Editing a minibinder against a bacterial FlgD/Vpr Ig-like domain-containing protein

Target sequence (possibly a single domain of the protein): MFKDPENFDFNLLPNSPAIGYGMIGSVGIEENIIANIELYQNYPNPFNPRTNIGFSLEKSGEVKIEIFNRSGRLVREISNNYRSSGKHWIEWNGKDNSNNSLSSGVYYYRVSTPEGFSKIGKAVMIK

Starting binder, 94 residues: SINVLKVVAPGLLVIARDGDRYVIYLNVNALTEKQKLFVQLKTIIKFDAVDQVGIVQAGRNRYIEVIFLKEATYDEVERIAYEILEIYEYFKNQ

In silico complex, binder last:
Amino acid sequence: MFKDPENFDFNLLPNSPAIGYGMIGSVGIEENIIANIELYQNYPNPFNPRTNIGFSLEKSGEVKIEIFNRSGRLVREISNNYRSSGKHWIEWNGKDNSNNSLSSGVYYYRVSTPEGFSKIGKAVMIK
Amino acid sequence: SINVLKVVAPGLLVIARDGDRYVIYLNVNALTEKQKLFVQLKTIIKFDAVDQVGIVQAGRNRYIEVIFLKEATYDEVERIAYEILEIYEYFKNQ
Repeated sequence: MFKDPENFDFNLLPNSPAIGYGMIGSVGIEENIIANIELYQNYPNPFNPRTNIGFSLEKSGEVKIEIFNRSGRLVREISNNYRSSGKHWIEWNGKDNSNNSLSSGVYYYRVSTPEGFSKIGKAVMIK
Repeated sequence: SINVLKVVAPGLLVIARDGDRYVIYLNVNALTEKQKLFVQLKTIIKFDAVDQVGIVQAGRNRYIEVIFLKEATYDEVERIAYEILEIYEYFKNQ
């Protein structure tokens, strides 16, 4: 009888979360989950009004950064040209698409390529 | 590695532990790309305990992956899981 709090208690007991672990398998969540774009915490954070958004690409390609406010509205799109694989940092000056200064608050950002999206992260502006 | 802690909604939502973080996986096969984005945004905006939200694929399934801050507690994560189901249903019906 396995009683290890990690995986064994979940895998073999009919009424345990291990049935849910098999349900995870039927939902398709496995150890080989693949993500194409690694997103780093913006730096500095908090920021005023400039910060750098960092990411790592597995494959070269065109890159876009989207920034949303707390209402979920896109406030800034930073379109960029072709980027090689590897680590990159792109500056955001704290302005929207109309080049107007944005207010203090939490902003949400993601990086996209033709092949996929990064996670959405948080950036905190404190003026 | 990923360690499943609770199946909140079979085939739809689970709470897991990945290293030192709680993680929620939400199956979003039934959502459009726009609906997926709105669920992600609503989730990270509404819950301070959420650190990052992404999309992952495993086999034929797409999941929203909700990554919690290290200091988030299981009880908080479990409460948020049920609220995420409400967010999912809201946007699925839009």

In the starting model, the binder's first helix lies across a sheet surface formed by target Phe68, Tyr108, Arg110 and Ile120. The following loop and fourth strand make backbone hydrogen bonds to target Lys122 and Ile120, while the binder's sheet meets target Ile24, Ile29 and Ile33. All structures here are computed, as is every verdict on whether an edit strengthens, weakens or maintains binding; nothing is measured.

1. The starting design is the current lead, and the first mutant adds I44K and E65N. Binder Ile44, in the first helix, nestles among target Tyr108, Ile120, Gly121 and Lys122; binder Glu65 grazes target Lys119. Predicted affinity falls sharply, and no reliable pose emerges. A charge in that largely nonpolar pocket is a plausible cause.

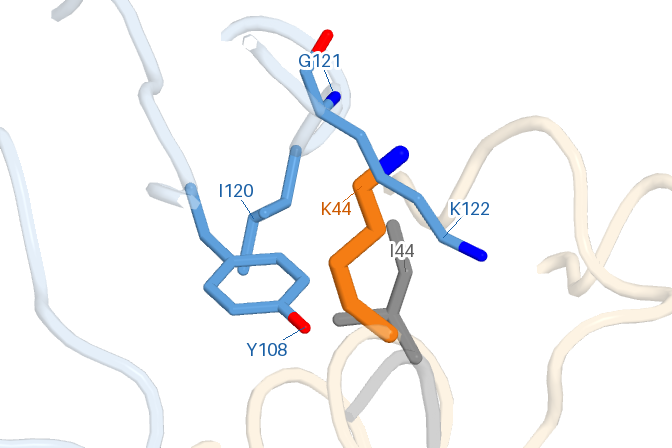
I44K overlaid on the earlier pose near target Tyr108, Ile120 and Lys122, with the old side chain gray, the new one orange and target residues blue. Only one of the repeated predictions is pictured each time, with dashes for its possible hydrogen bonds; the text follows the consensus of the predictions, so the two can differ.

2. G11V changes a loop glycine with no steady target contact, and I45R replaces a helix residue resting on target Arg70 and Tyr108. The result is a large predicted loss. The binder cannot be placed confidently, perhaps because the new arginine is repelled by target Arg70 or the loop needs glycine's flexibility.

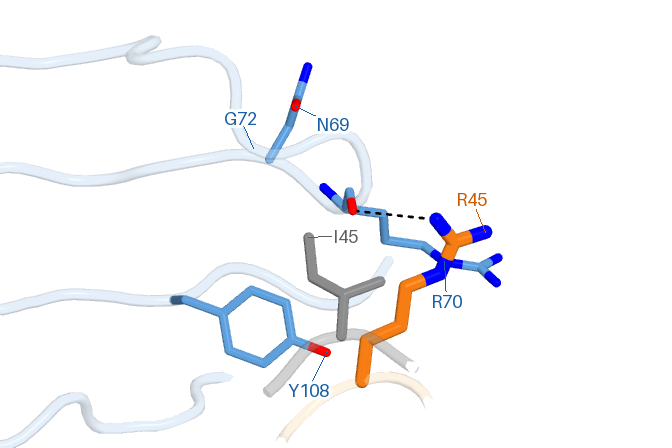
I45R beside target Asn69, Arg70, Gly72 and Tyr108.

3. V4I alters a first-strand contact with target Ile24, and L37Y a helix contact with target Arg110. Predicted affinity holds about steady, and neither edit is kept. Binder Tyr37 reaches target Phe68 as well as Arg110, but Ile4 loses its contact, and binder Gln40 and Leu41 slip off target Ile120. Gains and losses may cancel.

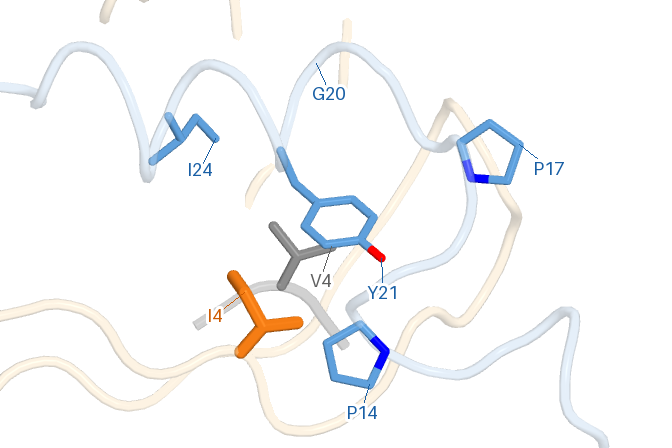
V4I near target Pro17, Tyr21 and Ile24.

4. L37P and I44R both fall in the first helix, where Leu37 meets target Arg110 and Ile44 fills the pocket by target Tyr108. The pair is predicted to destabilize the complex severely, leaving no dependable pose. Proline can break helical hydrogen bonding and arginine is costly to bury, so either could be responsible.

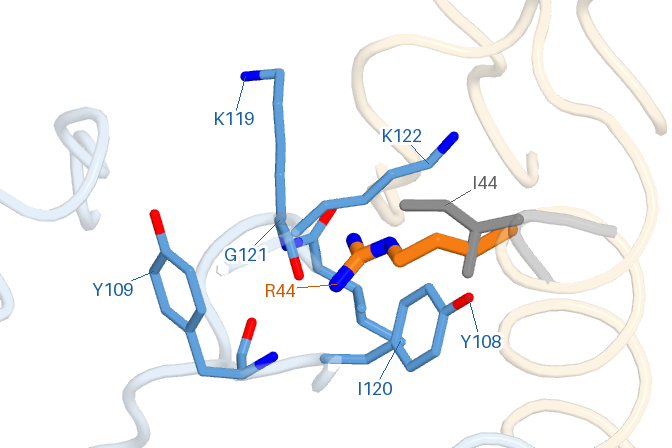
I44R overlaid on the earlier pose, with target Tyr108, Ile120 and Lys122.

5. L5F edits a first-strand residue with no regular target partner, while I44P replaces the isoleucine against target Tyr108 and Ile120. Predicted affinity drops steeply. No convincing complex forms, plausibly because proline both distorts the helix and fills the pocket poorly.

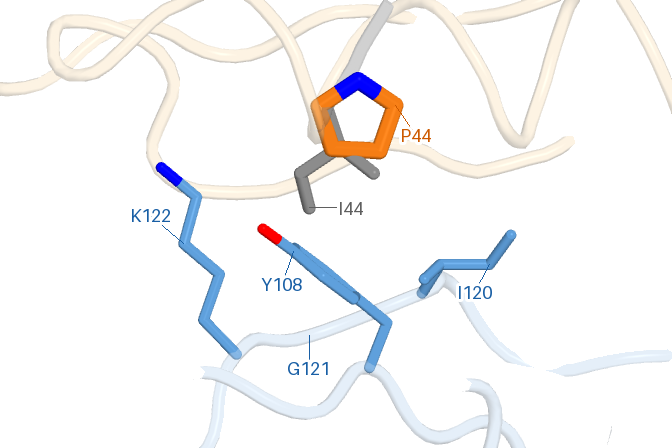
I44P overlaid on the earlier pose, with target Tyr108, Ile120 and Lys122.

6. N3Q, in the first strand, and K70P, in a loop, change residues that make no steady target contact. This mutant gives a predicted gain and becomes the current lead. Binder Gln3 brushes target Gly25, Ser26 and Val27, while Pro70 stays off the interface. In the shifted pose, binder Ile2 meets target Ile29 and binder Val56 meets target Glu31, although binder Glu65 also nears that like charge. Added packing or a stiffer loop could explain the gain.

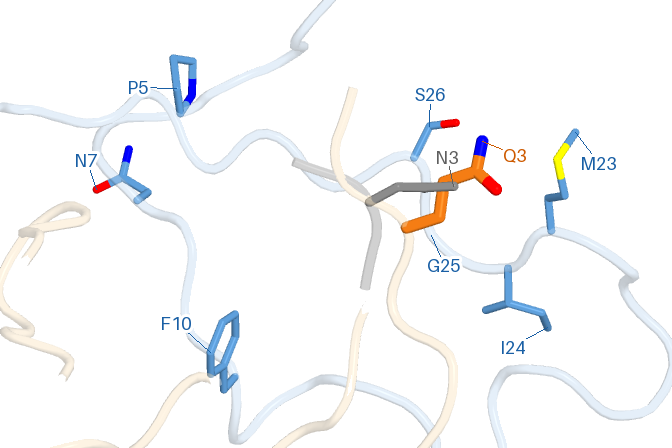
N3Q near target Ile24, Gly25 and Ser26.

7. Q35K and Y74F sit in the first and second helices, where neither original residue engages the target. A large predicted loss follows. The new side chains make no steady contact either, but the pose moves and the recently acquired packing on target Ile29 and Glu31 disappears. The contacts do not explain why these edits have that effect.

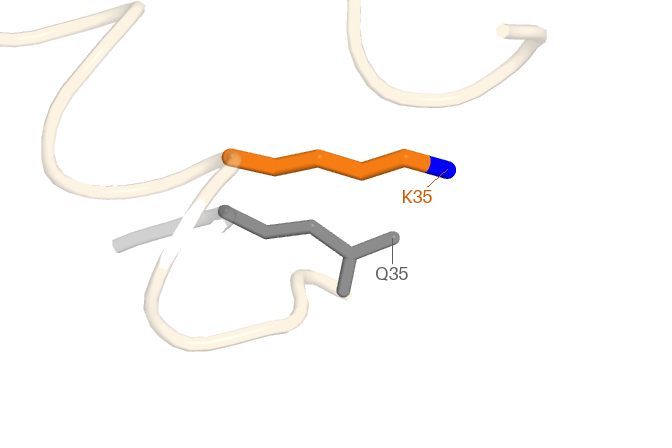
Q35K, with no target residue close enough to draw.

8. S1D changes the binder's first residue, which has no steady partner, and I44M changes the one wedged against target Tyr108, Ile120, Gly121 and Lys122. Predicted affinity falls a long way. Met44 retains only target Tyr108, and binder Asp48 and Val50 lose their backbone hydrogen bonds to target Lys122. This suggests that hydrophobicity is insufficient here without a matching shape.

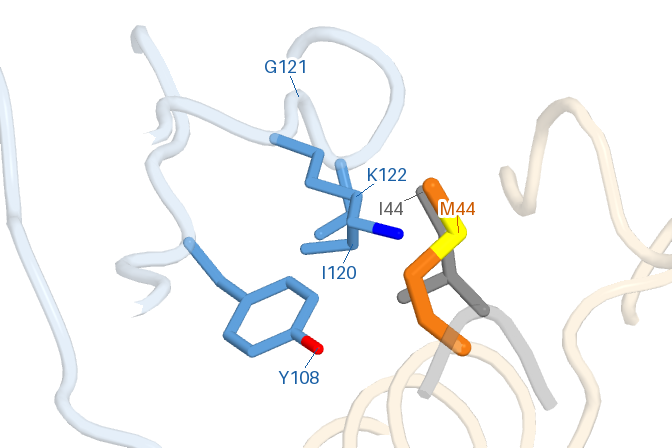
I44M with target Tyr108, Ile120, Gly121 and Lys122.

9. V50T and V53E replace loop and strand valines whose backbones hydrogen-bond to target Lys122 and Ile120, respectively. Together they are predicted to destabilize the complex greatly, and the binder's placement becomes uncertain. Although those bonds use the main chain, more polar side chains may unsettle it, and glutamate favors strands less than valine does.

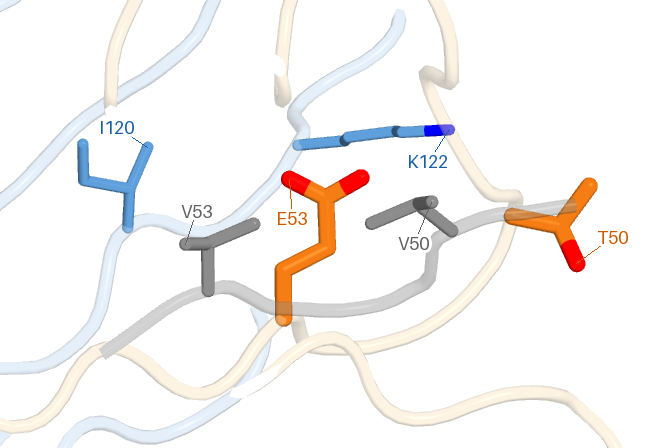
V50T and V53E overlaid on the earlier pose, with target Ile120 and Lys122.

10. L41W and I44E change neighbors on one helix face: Leu41 lies against target Phe68 and Ile120, and Ile44 against target Tyr108 and Ile120. The predicted loss is large, with no trustworthy pose. Tryptophan may crowd the surface, while glutamate would bring a charge into nonpolar surroundings.

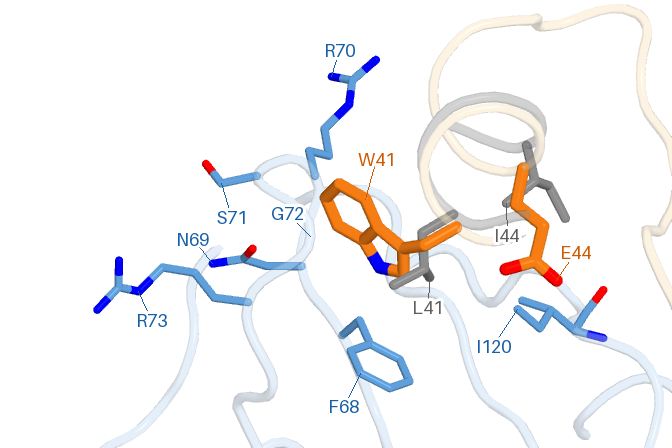
L41W and I44E overlaid on the earlier pose, near target Phe68, Arg70 and Ile120.

11. L41S replaces the leucine on target Phe68 and Ile120, and Y63F edits a fifth-strand tyrosine that touches target Phe10 in the current lead. Predicted affinity plunges, and the model finds no settled arrangement. Serine probably gives up useful hydrophobic packing, though the missing tyrosine hydroxyl could also matter.

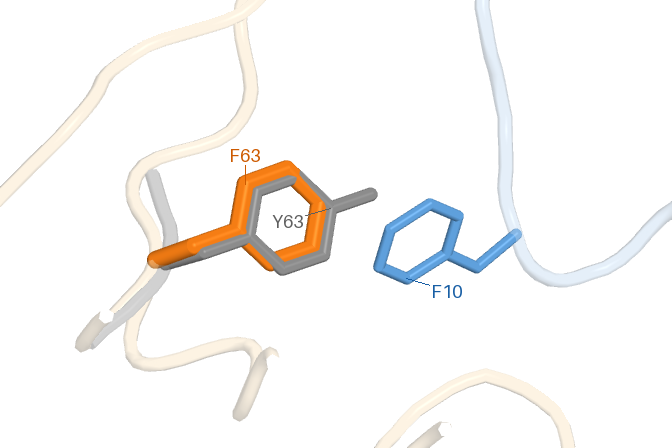
Y63F overlaid on the earlier pose beside target Phe10.

12. R62A and E65P lie in the fifth strand, where Arg62 leans on target Ile34 and Glu65 sits near target Glu31. This mutant shows a large predicted loss and cannot be positioned reliably. Any relief of charge repulsion may be outweighed by proline, which lacks the backbone NH used in strand pairing.

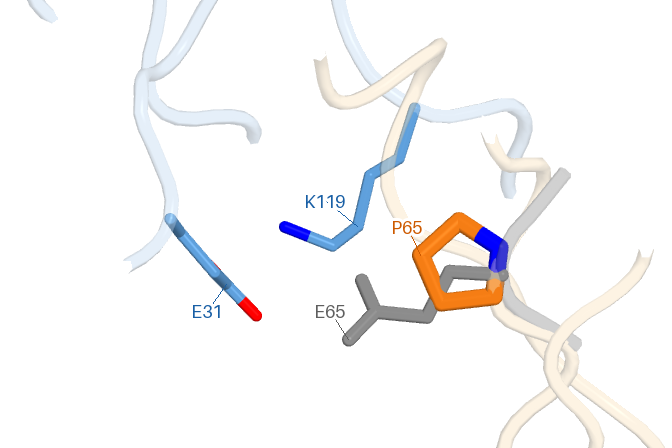
E65P overlaid on the earlier pose, with target Glu31 and Lys119.

13. I2M changes a residue that touches target Ile29 and pairs with the backbone of target Val27; L41E changes the helix contact with target Phe68 and Ile120. The edits are predicted to destabilize the complex strongly, and no clear pose remains. A carboxylate facing those two hydrophobic side chains seems the likelier problem.

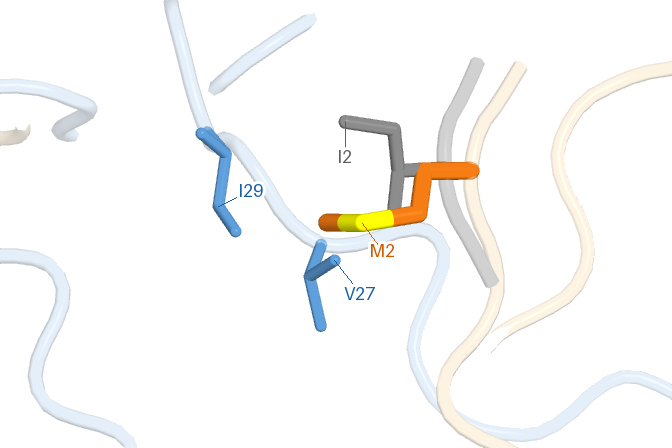
I2M overlaid on the earlier pose, with target Val27 and Ile29.

14. F38D and T43I alter first-helix residues that have no steady target contact. Predicted affinity rises substantially, making this the current lead. Neither new side chain engages the target, but the pose adjusts: binder Gln40 hydrogen-bonds to target Ser118, binder Phe47 gains a backbone bond to target Lys122, and binder Tyr25 meets target Ile33. Binder Glu65 leaves the like charge of target Glu31, while some packing on target Glu31 and Lys119 is lost. The benefit is probably indirect, through how the helix sits, and cannot be assigned to either edit.

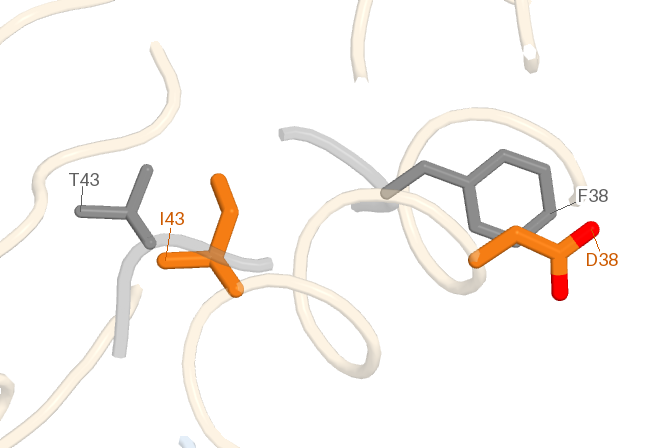
F38D and T43I, with no target residue close enough to draw.

15. A58F enlarges a fourth-strand residue that skims target Asn32 and Ile33, and Y74R changes a second-helix residue outside the interface. Predicted affinity is essentially unchanged, so the current lead stays. Phe58 nevertheless contacts target Phe8, Phe10, Ile29, Glu31, Asn32 and Ile33, and binder Tyr63 hydrogen-bonds to target Asp9. There appears to be room for a ring, though the contacts leave the lack of benefit unexplained.

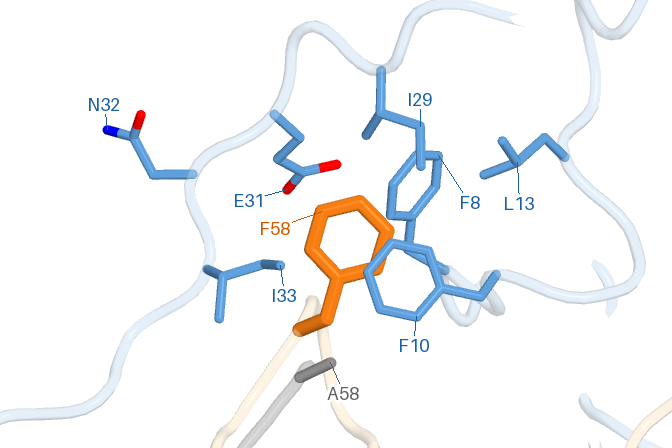
A58F among target Phe8, Phe10, Ile29 and Ile33.

16. L5F, at a strand position without a steady partner, comes with G59V, at a loop glycine grazing target Asn32. The outcome is a large predicted loss. The binder adopts a different pose, with Phe5 lightly touching target Gly20, Tyr21 and Gly22, and Val59 making no lasting contact. Valine may strain the loop, but the added ring cannot be ruled out.

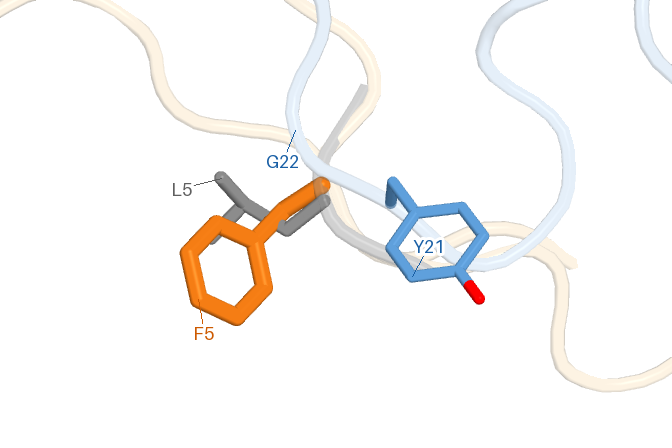
L5F near target Tyr21 and Gly22, with the old binder overlaid on the new pose.

17. L12V edits a second-strand residue off the interface, and I44L moves the branch point of the side chain against target Tyr108, Ile120, Gly121 and Lys122. Predicted affinity falls heavily. Leu44 keeps all those partners except Gly121, but the hydrogen bonds from binder Gln40 and Phe47 disappear, despite new packing on target Gly72 and Lys119. Even an isomer may seat the helix differently, although L12V could also disturb the fold.

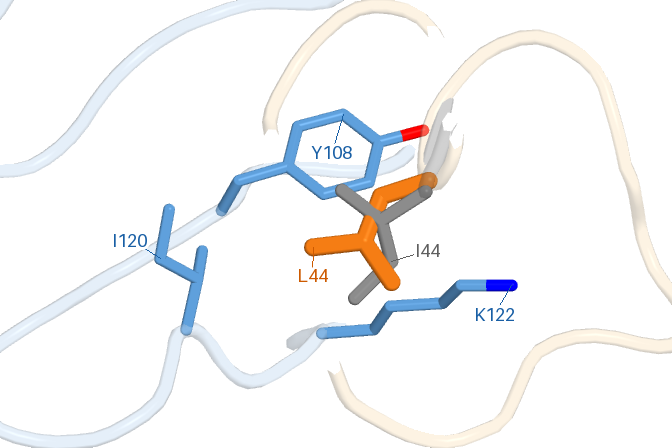
I44L with target Tyr108, Ile120 and Lys122, the old binder overlaid on the new pose.

18. L5E changes a strand residue with no steady contact, and R62L replaces an arginine that now lies on target Phe117 and hydrogen-bonds to the backbone of target Glu115. There is little predicted change, and the edits are not carried forward. Neither new residue holds on to the target, but binder Val14 and Ile55 gain packing on target Ile24 and Ser118, respectively, which may compensate.

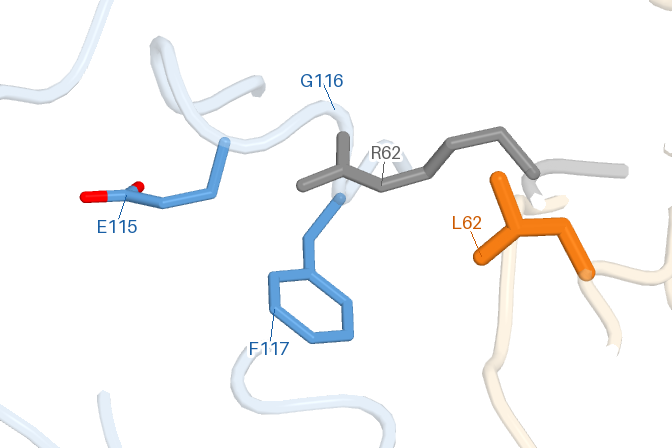
R62L beside target Glu115, Gly116 and Phe117.

19. N27I changes a third-strand residue with no steady partner, and I44V trims a carbon from the isoleucine in the pocket by target Tyr108. The pair is predicted to destabilize the complex severely. Ile27 reaches target Phe10, while Val44 keeps target Tyr108 and Lys122 but loses Ile120 and Gly121. Hydrogen bonds from binder Gln40, Asp48 and Gln52 also go, although Val44 gains a backbone bond to target Lys122. Valine may be too short to span the pocket.

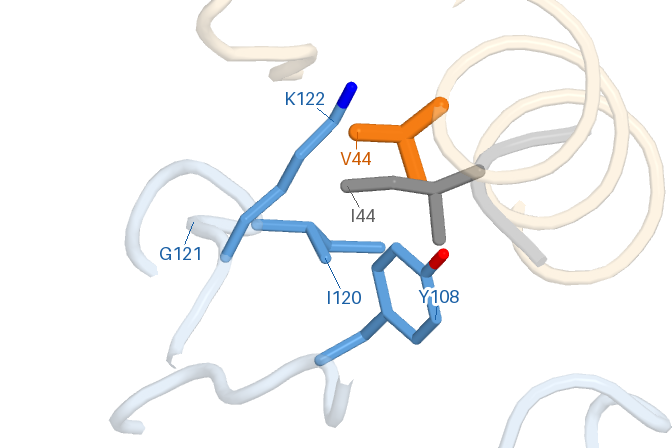
I44V with target Tyr108, Ile120, Gly121 and Lys122.

The best design is mutant 14, which carries N3Q, F38D, T43I and K70P and shows a large predicted gain over the start, with a confidently modelled interface. Its sequence: SIQVLKVVAPGLLVIARDGDRYVIYLNVNALTEKQKLDVQLKIIIKFDAVDQVGIVQAGRNRYIEVIFLPEATYDEVERIAYEILEIYEYFKNQ

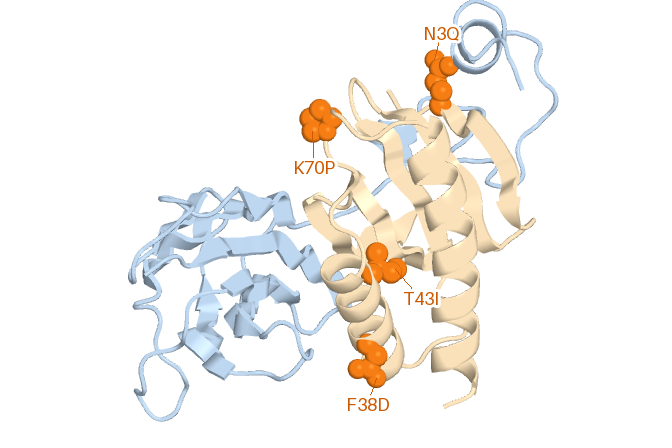
The final complex, with the target pale blue, the binder pale orange and side chains that differ from the start as orange spheres.

The predictions favor a hydrophobic helix face, with binder Leu37, Leu41, Ile44 and Ile45 covering target Phe68, Tyr108, Ile120 and the flanking Arg70 and Arg110. Position 44 appears to want isoleucine specifically: charged residues, proline, methionine, leucine and valine all accompany large predicted losses, though always alongside a second edit. Position 41 looks best as a medium-sized hydrophobic residue, while position 37 seems to accept tyrosine.

They also favor an intact backbone edge. Binder Val53, Ile55 and Gln57 pair with target Ile120, Ser118 and Ile34, and the loop at binder Phe47, Asp48 and Val50 holds target Lys122. Around this, binder Gln40 and Gln52 supply hydrogen bonds, while binder Ile2, Tyr25 and Val56 offer nonpolar surface to target Ile29 and Ile33.

The models argue against charge on the helix's hydrophobic face, more polar replacements for the Val50 and Val53 pair, and proline within the contacting helix or strands. Extra contacts alone need not raise predicted affinity. Both predicted gains come from edits at positions with no steady target contact, so such positions are worth exploring, although changes there can also bring large predicted losses.